Designing a minibinder against a DUF2383 domain-containing protein

The target is a DUF2383 domain-containing protein from unclassified Spirochaetota.

Target sequence: MSIDSKIYDDFKGYNAYQIGDAEKIIRHRHSKNFSSLIEKIEGCEAKARDQRQIKILERILSVKNRMARMKKEVDERDAVFMTFHLKERLAQVDEEKLREIDFHVVDLMSHCEQILDSLTCSETDMHIIEKFSSINEYLREMEEHCHDRMKVFRKEILERD

Starting binder sequence: MKSKREELIELFEESDKEFRKLREIEDALQKKLDKLSKSGASDEAQLRVARRLQEVDERMSRSHEYNLRELERILRRR

The predicted pose of the binder on its target:
């Protein structure tokens, strides 16, 4: 399993004075993990294009686009939110909640990787579709967690009046 | 005149509202696609729903890009 989750163990406990450094490291690792998954998906995409399997290709592209969107959010939006939070000296961000969210996301990435690694050359079209449907369910959960990250910062803004 | 904090709160609320709206549409379409797939519906019927899902994903992306631009504008204002 190539999704690297060991770094999250280092930041499992609360450490408020290090949140800026931990956030950068975790965000960078998330981005690399999404890139690894997208690379595996691109292998599936190339095969579906070569075989002109249009229905399967549509399912693969949906997953790829959703992962690319989440990677873009990790690379851009969370960085801007974190920079704002630190600059405005918003204390008491719920660091345990952020780390919990980040750990759940990497766990879901691992499930997606297991499914992608389980694809064989002899898979039926229905088995391939079912596997990408399962990946979509994990992506749906990841998207909820990523959106919940925004709510952690919103709560701090409201309470720091 | 609205403060930065007031603008950020409004942006977060609008973002959450749009996300939930698009999620409801996405969930309904995904359930429909899963039903069509399980029942063995034609490739054409399944592709029609899958393309509707792609349209929702594009709306999500445009919403994200708008939210990011607004966030940057608010944070850079003095």
């Amino acid at each position: 399993m190539s999704i690297d989750s060991k770094i999250y163990d280092d930041f499992k406990g609360y450490n408020a004075y290090q949140i800026g450094d931990a956030e950068k490291i975790i965000r960078h690792r998330h981005s690399k993990n999404f890139s690894s998954l997208i690379e595996k998906i691109e292998g599936c995409e190339a095969k579906a294009r070569d075989q002109r399997q249009i229905k399967i290709l549509e399912r693969i592209l949906s997953v790829k686009n959703r992962m690319a969107r989440m990677k873009k959010e990790v690379d851009e939006r969370d960085a801007v939110f974190m920079t704002f939070h630190l600059k405005e000296r918003l204390a008491q961000v719920d660091e345990e909640k952020l780390r919990e969210i980040d750990f759940h996301v990497v766990d879901l990435m691992s499930h997606c990787e297991q499914i992608l690694d389980s694809l064989t050359c002899s898979e039926t079209d229905m088995h391939i579709i079912e596997k990408f449907s399962s990946i979509n369910e994990y992506l749906r959960e990841m998207e909820e967690h990523c959106h919940d990250r925004m709510k952690v910062f919103r709560k701090e803004i409201l309470e720091r009046d | 005149m609205k403060s930065k904090r007031e603008e950020l709160i409004e942006l977060f609320e609008e973002s959450d509202k749009e996300f939930r709206k698009l999620r409801e549409i996405e969930d309904a379409l995904q359930k429909k696609l899963d039903k069509l797939s399980k029942s063995g519906a034609s490739d054409e019927a399944q592709l029609r729903v899958a393309r509707r899902l792609q349209e929702v994903d594009e709306r999500m992306s445009r919403s994200h890009e708008y939210n990011l631009r607004e966030l940057e504008r608010i944070l850079r204002r003095r």

All structures and outcomes described here are model predictions, and none comes from an experiment.

The first variant makes the replacements D16L and L47K. The binder's Asp16, in its first helix, hydrogen-bonds to target His147 and forms a salt bridge with Lys151, while its Leu47, in the second helix, rests on target Ile54 and Glu58. If the binder undergoes these replacements, the complex is predicted to form far less readily. Leu16 only leans on Lys151, and Lys47 finds no steady partner. Either loss could be responsible, and the starting design remains the current lead.

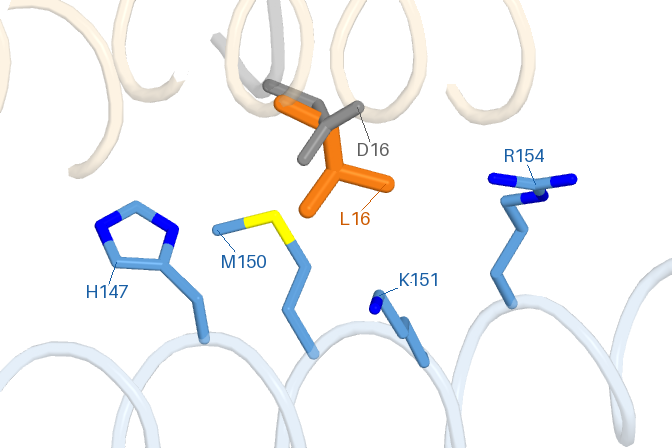
D16L near target His147, Met150, Lys151 and Arg154, with the old side chain gray, the new one orange and target residues blue. Each close-up shows one of several predicted models, with close polar atoms joined by dashes; the description keeps to bonds found in a majority of the models.

Next come I9E and E65S. Binder Ile9 lies against target Ile157 and Leu158, and binder Glu65 pairs with target Lys72. These replacements leave the predicted hold on the target tighter, and both enter the current lead. Glu9 still touches Leu158, Ser65 hydrogen-bonds to Lys72, and the binder's Gln54 and Ser61 settle against target Asn65 and Arg69. The gain may come from a closer seating of the second helix.

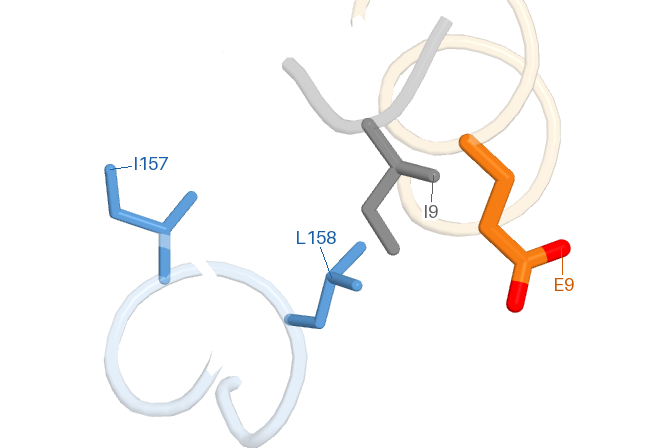
I9E beside target Ile157 and Leu158.

The following variant combines L8K, E26S and H64Y. Binder Leu8 contacts target Ile157 and Leu158, Glu26 bridges to target Arg66, and His64 rests on target Glu73. Under these replacements, predicted affinity moves downward, so the current lead stays. Lys8 adds hydrogen bonds to the target backbone and Tyr64 keeps the Glu73 contact, but Ser26 hardly reaches Arg66. A charge beside nonpolar residues or the shortened side chain at 26 could explain the drop.

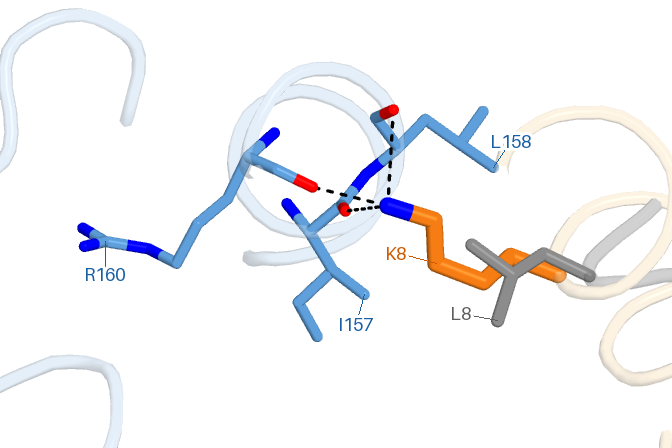
L8K with target Ile157, Leu158 and Arg160.

F19M and H64S alter the binder ring lying on target Glu144 and His147 and the one lying on target Glu73. With both, the complex is expected to form about as readily, and neither is kept. Met19 only grazes Glu73, while Ser64 hydrogen-bonds to it. Binder Asp16 loses its bond to His147, but new bonds to target Asn136 and Arg59 may compensate.

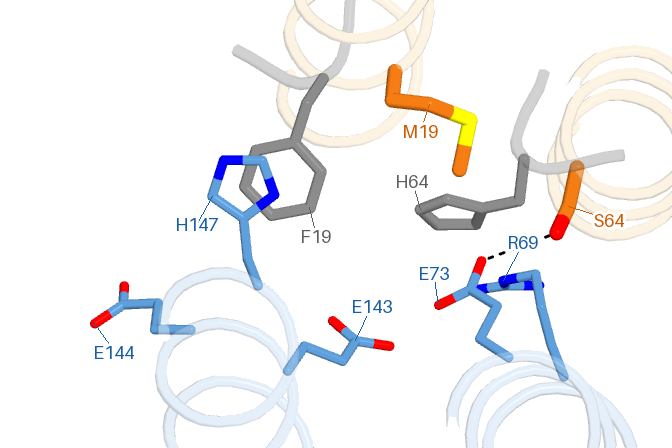
H64S and F19M among target Arg69, Glu73, Glu143, Glu144 and His147.

D34S and S61Y replace binder Asp34, here just brushing target Ser133, and Ser61, which sits against target Arg69. The pair leaves the modelled hold looser and is dropped. Ser34 has no lasting contact. Tyr61 spreads across Arg69, Lys72 and Glu73, but binder Asp57 loses Arg69 and pairs with Arg66 instead. The large ring may crowd its neighbors' interactions.

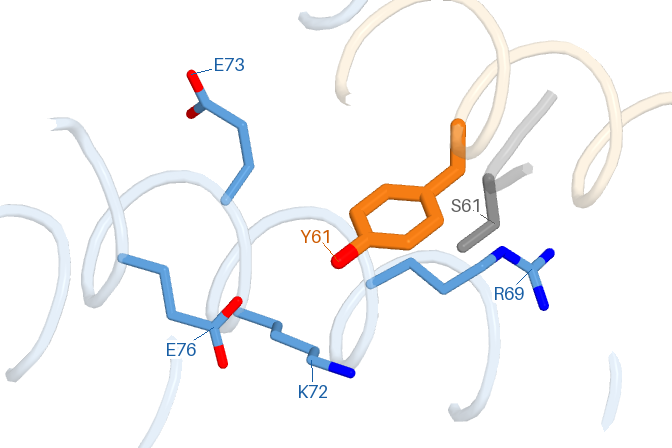
S61Y beside target Arg69, Lys72, Glu73 and Glu76.

The next variant carries K38R and D57N. Binder Lys38 has no steady partner, and Asp57 bridges to target Arg69 while lying near the like charge of target Glu143. Under these replacements, computed affinity moves upward, and this variant becomes the current lead. Arg38 reaches target Met126. Asn57 hydrogen-bonds to Arg69 and the backbone of target Asn65, and binder Glu26 picks up a salt bridge to Arg69. An amide can both donate and accept hydrogen bonds without repelling Glu143, which plausibly helps, although Arg38 may share the credit.

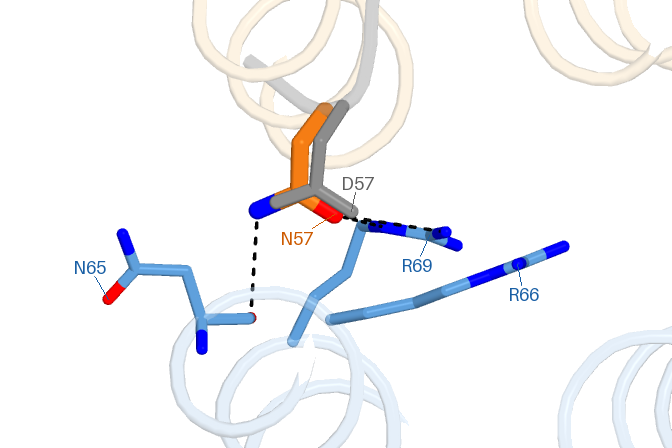
D57N with target Asn65, Arg66 and Arg69.

F19Y and D34N follow. In the current lead, Phe19 rests on target His147, and Asp34 bridges to target Arg59 and hydrogen-bonds to Ser133. If the binder takes both, the complex is predicted to form about as readily, so the lead is unchanged. Tyr19 keeps His147 and adds hydrogen bonds to Glu144 and the Glu143 backbone, while Asn34 all but loses its partners. Gain and loss may cancel.

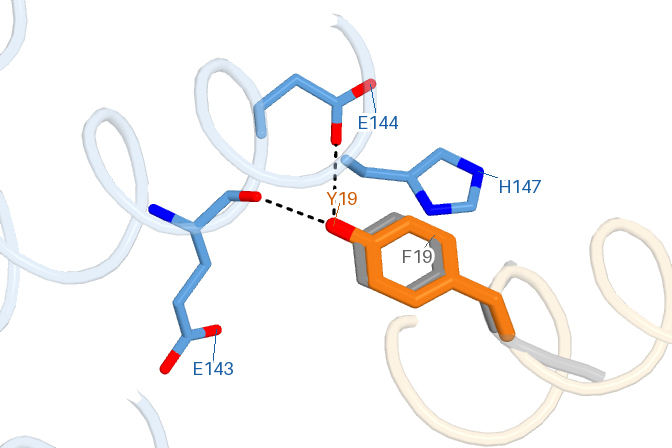
F19Y with target Glu143, Glu144 and His147.

F19A and M60D remove the binder's ring from target His147 and its methionine from target Arg69. They leave the predicted hold far looser and are discarded. Ala19 makes no steady contact, and nearby binder Asp16 loses His147 and Lys151, turning to Arg154. Asp60 bridges to Arg69 but sits close to target Glu73. Since methionine was tolerated at 19, the likely costs are lost bulk there and charge repulsion at 60.

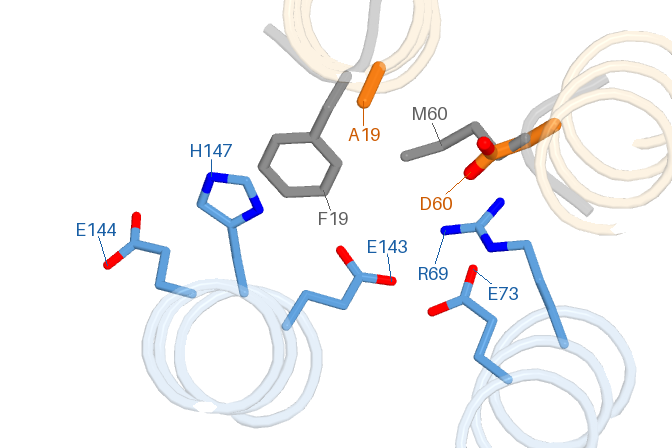
M60D and F19A among target Arg69, Glu73, Glu143, Glu144 and His147.

H64Q and S65T change neighbors in the second helix. Binder His64 contacts target Glu73 and Glu76, and Ser65 hydrogen-bonds to target Lys72 and Glu76. Under this pair, predicted affinity hardly moves, and the current lead stands. Gln64 lies on Arg69 and Glu73, and Thr65 keeps the bond to Lys72. Both lose Glu76, suggesting that those particular bonds are dispensable.

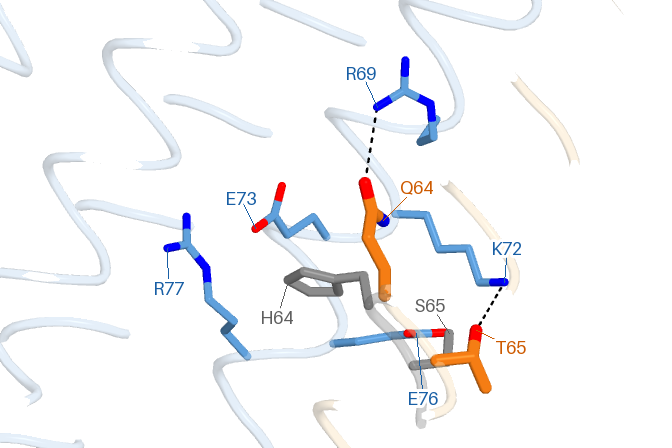
H64Q and S65T near target Arg69, Lys72, Glu73, Glu76 and Arg77.

Another variant joins D16Y, R23F and A50K. Binder Asp16 engages target His147 and Lys151, Arg23 bridges to target Glu143 and Glu144 and bonds to the Arg140 backbone, and Ala50 skims target Glu58. With these replacements, the complex is expected to form far less readily, and they are set aside. Both rings lie on the former partners, and Lys50 reaches Glu58. Covering charged groups probably fails to repay the lost hydrogen bonds and salt bridges.

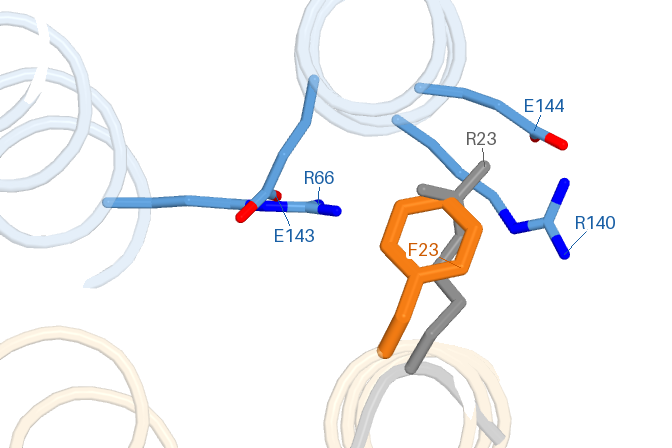
R23F with target Arg66, Arg140, Glu143 and Glu144.

R20Q, Q54V and N57V come next. Binder Arg20 pairs with target Glu144, Gln54 hydrogen-bonds to target Asn65, and Asn57 bonds to Arg69 and the Asn65 backbone. The set leaves the computed hold far looser, and the current lead is retained. Gln20 loses steady contact, Val54 only grazes the target, Val57 lies on Arg66, and the binder shifts position. Valine side chains cannot hydrogen-bond, so the second helix may have lost its polar anchors.

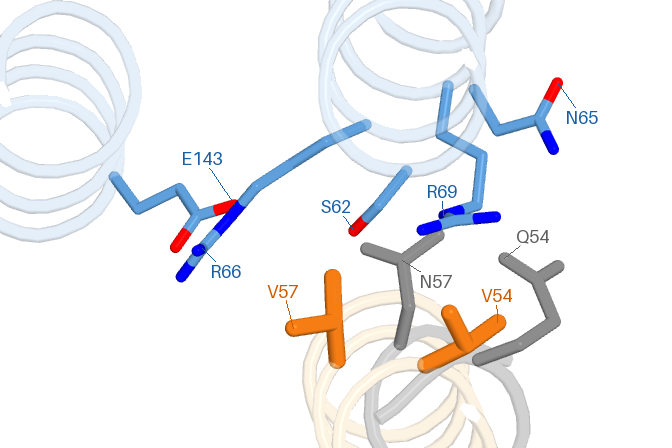
N57V and Q54V near target Ser62, Asn65, Arg66, Arg69 and Glu143.

D16L returns, now with L33P. Binder Asp16 holds target His147 and Lys151, and Leu33 lies against target Arg59 with a backbone hydrogen bond to it. Under these replacements, predicted affinity moves sharply downward, and neither is kept. Leu16 scarcely meets His147. Pro33 keeps the backbone bond but loses the packing, and proline can distort a helix. Each variant lacking Asp16 has fared much worse, which suggests it matters, though it is never replaced alone.

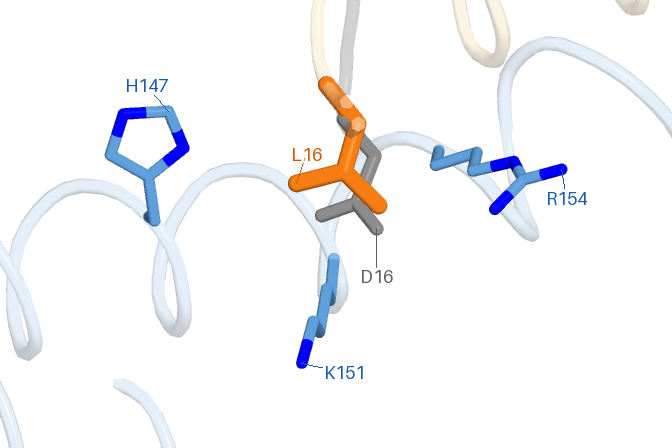
D16L with target His147, Lys151 and Arg154.

D43Y and L68Y introduce tyrosines into the second helix. Binder Asp43 is only in glancing contact with target Lys55, and Leu68 sits on target Glu76, Arg77 and Val80. If the binder undergoes both, the complex is predicted to form less readily, so the lead stays. Tyr43 covers target Ile54 and Lys55, and Tyr68 leaves Glu76 and reaches Met150. The added contacts do not explain the decline.

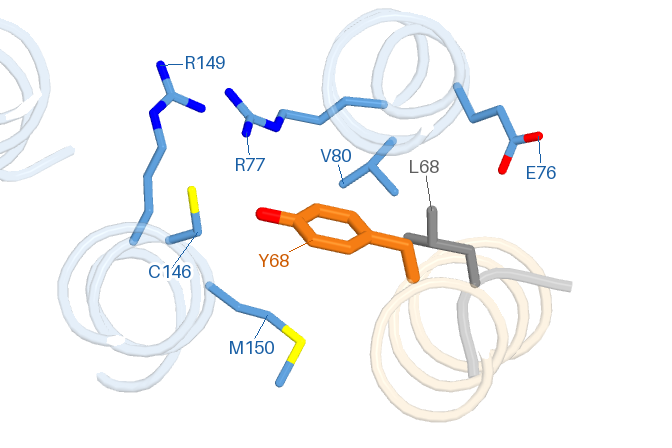
L68Y among target Glu76, Arg77, Val80, Cys146, Arg149 and Met150.

L68Y is then paired with D34T, changing the same binder leucine on target Glu76, Arg77 and Val80 along with the aspartate that holds target Arg59 and Ser133. This leaves the predicted hold looser, and the variant is dropped. Thr34 has no steady partner, and Tyr68 again reaches Met150, now losing Val80 as well as Glu76. The shared tyrosine may fit poorly, although the loss at 34 could contribute.

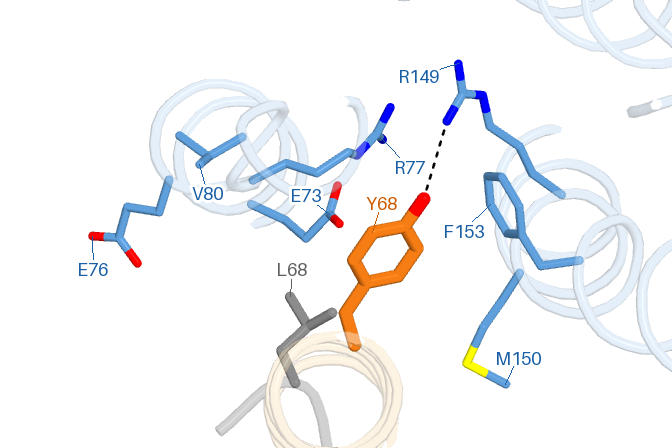
L68Y near target Glu73, Glu76, Arg77, Val80, Met150 and Phe153.

R23I, L47M and L68F are tried together. Binder Arg23 bridges to target Glu143 and Glu144 near the positive Arg66 and Arg140, Leu47 touches target Glu58, and Leu68 covers target Glu76, Arg77 and Val80. Under these replacements, modelled affinity stays about level, and the current lead remains. Ile23 rests on Arg140 and Glu144, Met47 keeps Glu58, and Phe68 keeps Glu76 and Arg77. Repulsion may offset the salt bridges of Arg23, making it replaceable. That points toward D16Y in the earlier variant containing R23F.

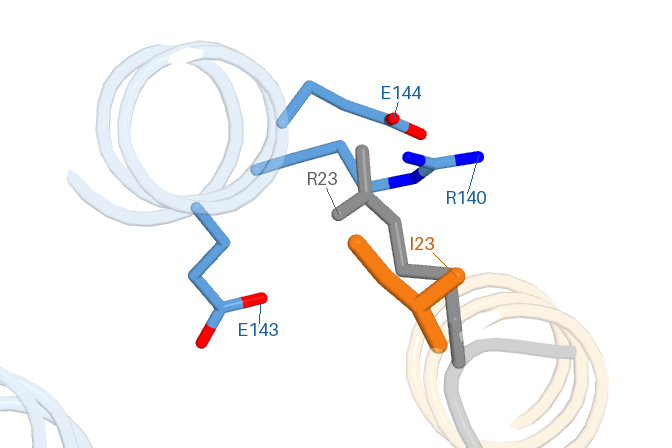
R23I with target Arg140, Glu143 and Glu144.

L71A and E72I act near the binder's C-terminus, where Leu71 touches target Ile157 and Glu72 brushes target Phe84. With both, the complex is expected to form about as readily, and they are not carried forward. Ala71 loses contact while Ile72 gains target Ala79, so one nonpolar contact may simply substitute for another.

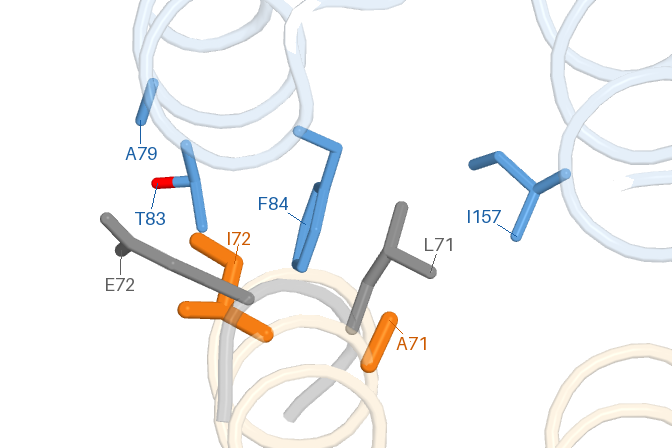
E72I and L71A near target Ala79, Thr83, Phe84 and Ile157.

The next variant makes E26Y, M60Q and E72V. Binder Glu26 bridges to target Arg66 and Arg69 but lies near Glu143, Met60 rests on target Arg69, and Glu72 brushes target Phe84. The replacements leave the predicted hold tighter, and all enter the current lead. Tyr26 lies against Arg66, Gln60 hydrogen-bonds to both Arg69 and Glu143, and Val72 meets target Ala79 and Val80. Neutral polar groups seem to suit the mixed charges, and valine suits the nonpolar patch, but their contributions cannot be separated.

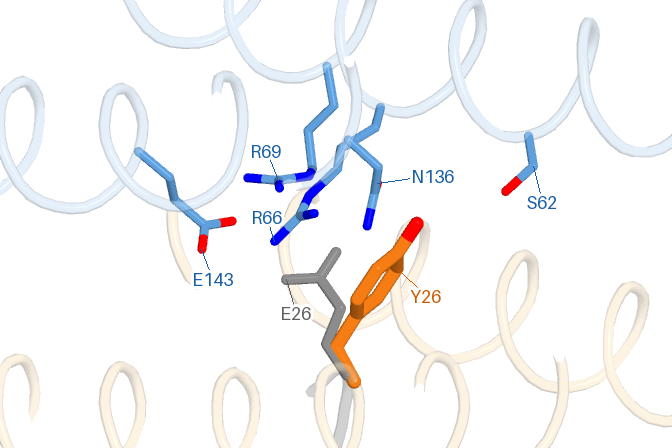
E26Y among target Ser62, Arg66, Arg69, Asn136 and Glu143.

L33Q and S61E change binder Leu33, against target Arg59, and Ser61, which touches target Arg69 and hydrogen-bonds to Lys72. Under this pair, computed affinity is essentially unmoved, and the lead is kept. Gln33 adds a hydrogen bond to Arg59. Glu61 bridges to Lys72, but binder Ser65 loses its bond to that lysine, so the new interaction may merely replace an old one.

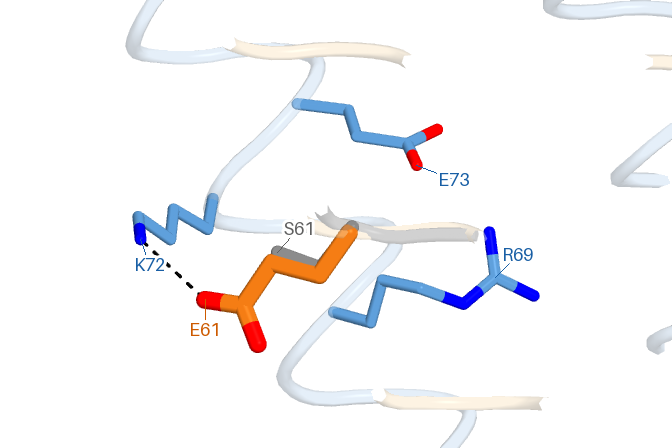
S61E with target Arg69, Lys72 and Glu73.

D27M, Q60R and R76E form a further variant. Binder Asp27 bridges to target Arg140, Gln60 bonds to target Arg69 and Glu143, and Arg76 grazes target Thr83. If the binder undergoes these replacements, the complex is predicted to form less readily, and none is kept. Met27 touches Arg140 without a salt bridge, and Glu76 remains marginal. Arg60 pairs with Glu73 and Glu143 but gives up Arg69. Losing the polar links to these target arginines probably outweighs the new pairs.

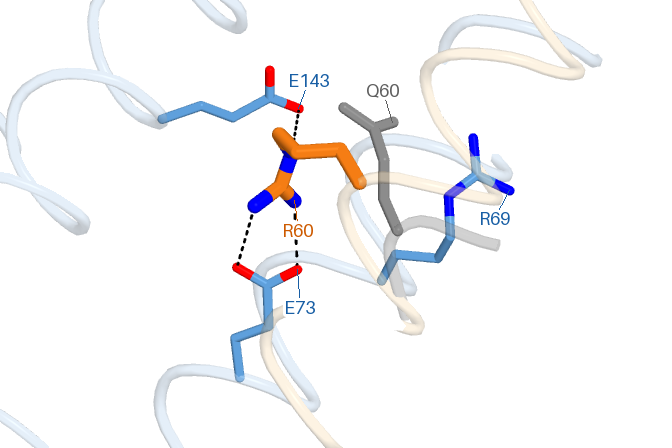
Q60R with target Arg69, Glu73 and Glu143.

The best design overall carries I9E, E26Y, K38R, D57N, M60Q, E65S and E72V. It is predicted to bind far better than the starting design, and its modelled interface is confident.

Final binder sequence: MKSKREELEELFEESDKEFRKLREIYDALQKKLDKLSRSGASDEAQLRVARRLQEVNERQSRSHSYNLRELVRILRRR

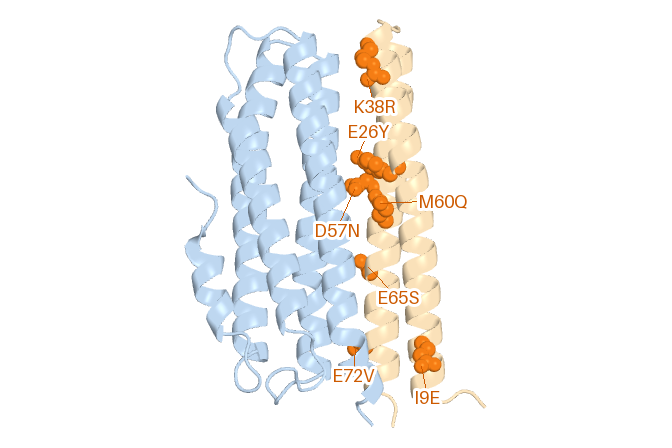
The final complex, with the target pale blue, the binder pale orange and side chains that differ from the start as orange spheres.

Against this target, the predictions favor neutral hydrogen-bonding side chains at the center of the interface, where target Arg66, Arg69, Glu73 and Glu143 mix opposite charges. Binder Gln54, Asn57 and Gln60 provide them around target Asn65, Arg69 and Glu143, with Tyr26 on Arg66 and Ser61 and Ser65 facing Lys72. Along the first helix, they favor Asp16 toward target His147 and Arg154 or Lys151, a sizable side chain at 19, and Asp27 and Asp34 opposite target Arg140 and Arg59. Nonpolar residues suit binder positions 8 and 12 near target Leu158, 68 along target Glu76 and Arg77, and 71 and 72 near target Val80. Binder positions 23 and 64 tolerate some variation.

The predictions disfavor variants with leucine or tyrosine at binder position 16, alanine at 19, proline at 33, lysine at 8 or 47, valines at 54 and 57, either charge at 60, or tyrosine at 61, 64 or 68. Because every variant combines replacements, these preferences are inferences, with the most support for keeping Asp16.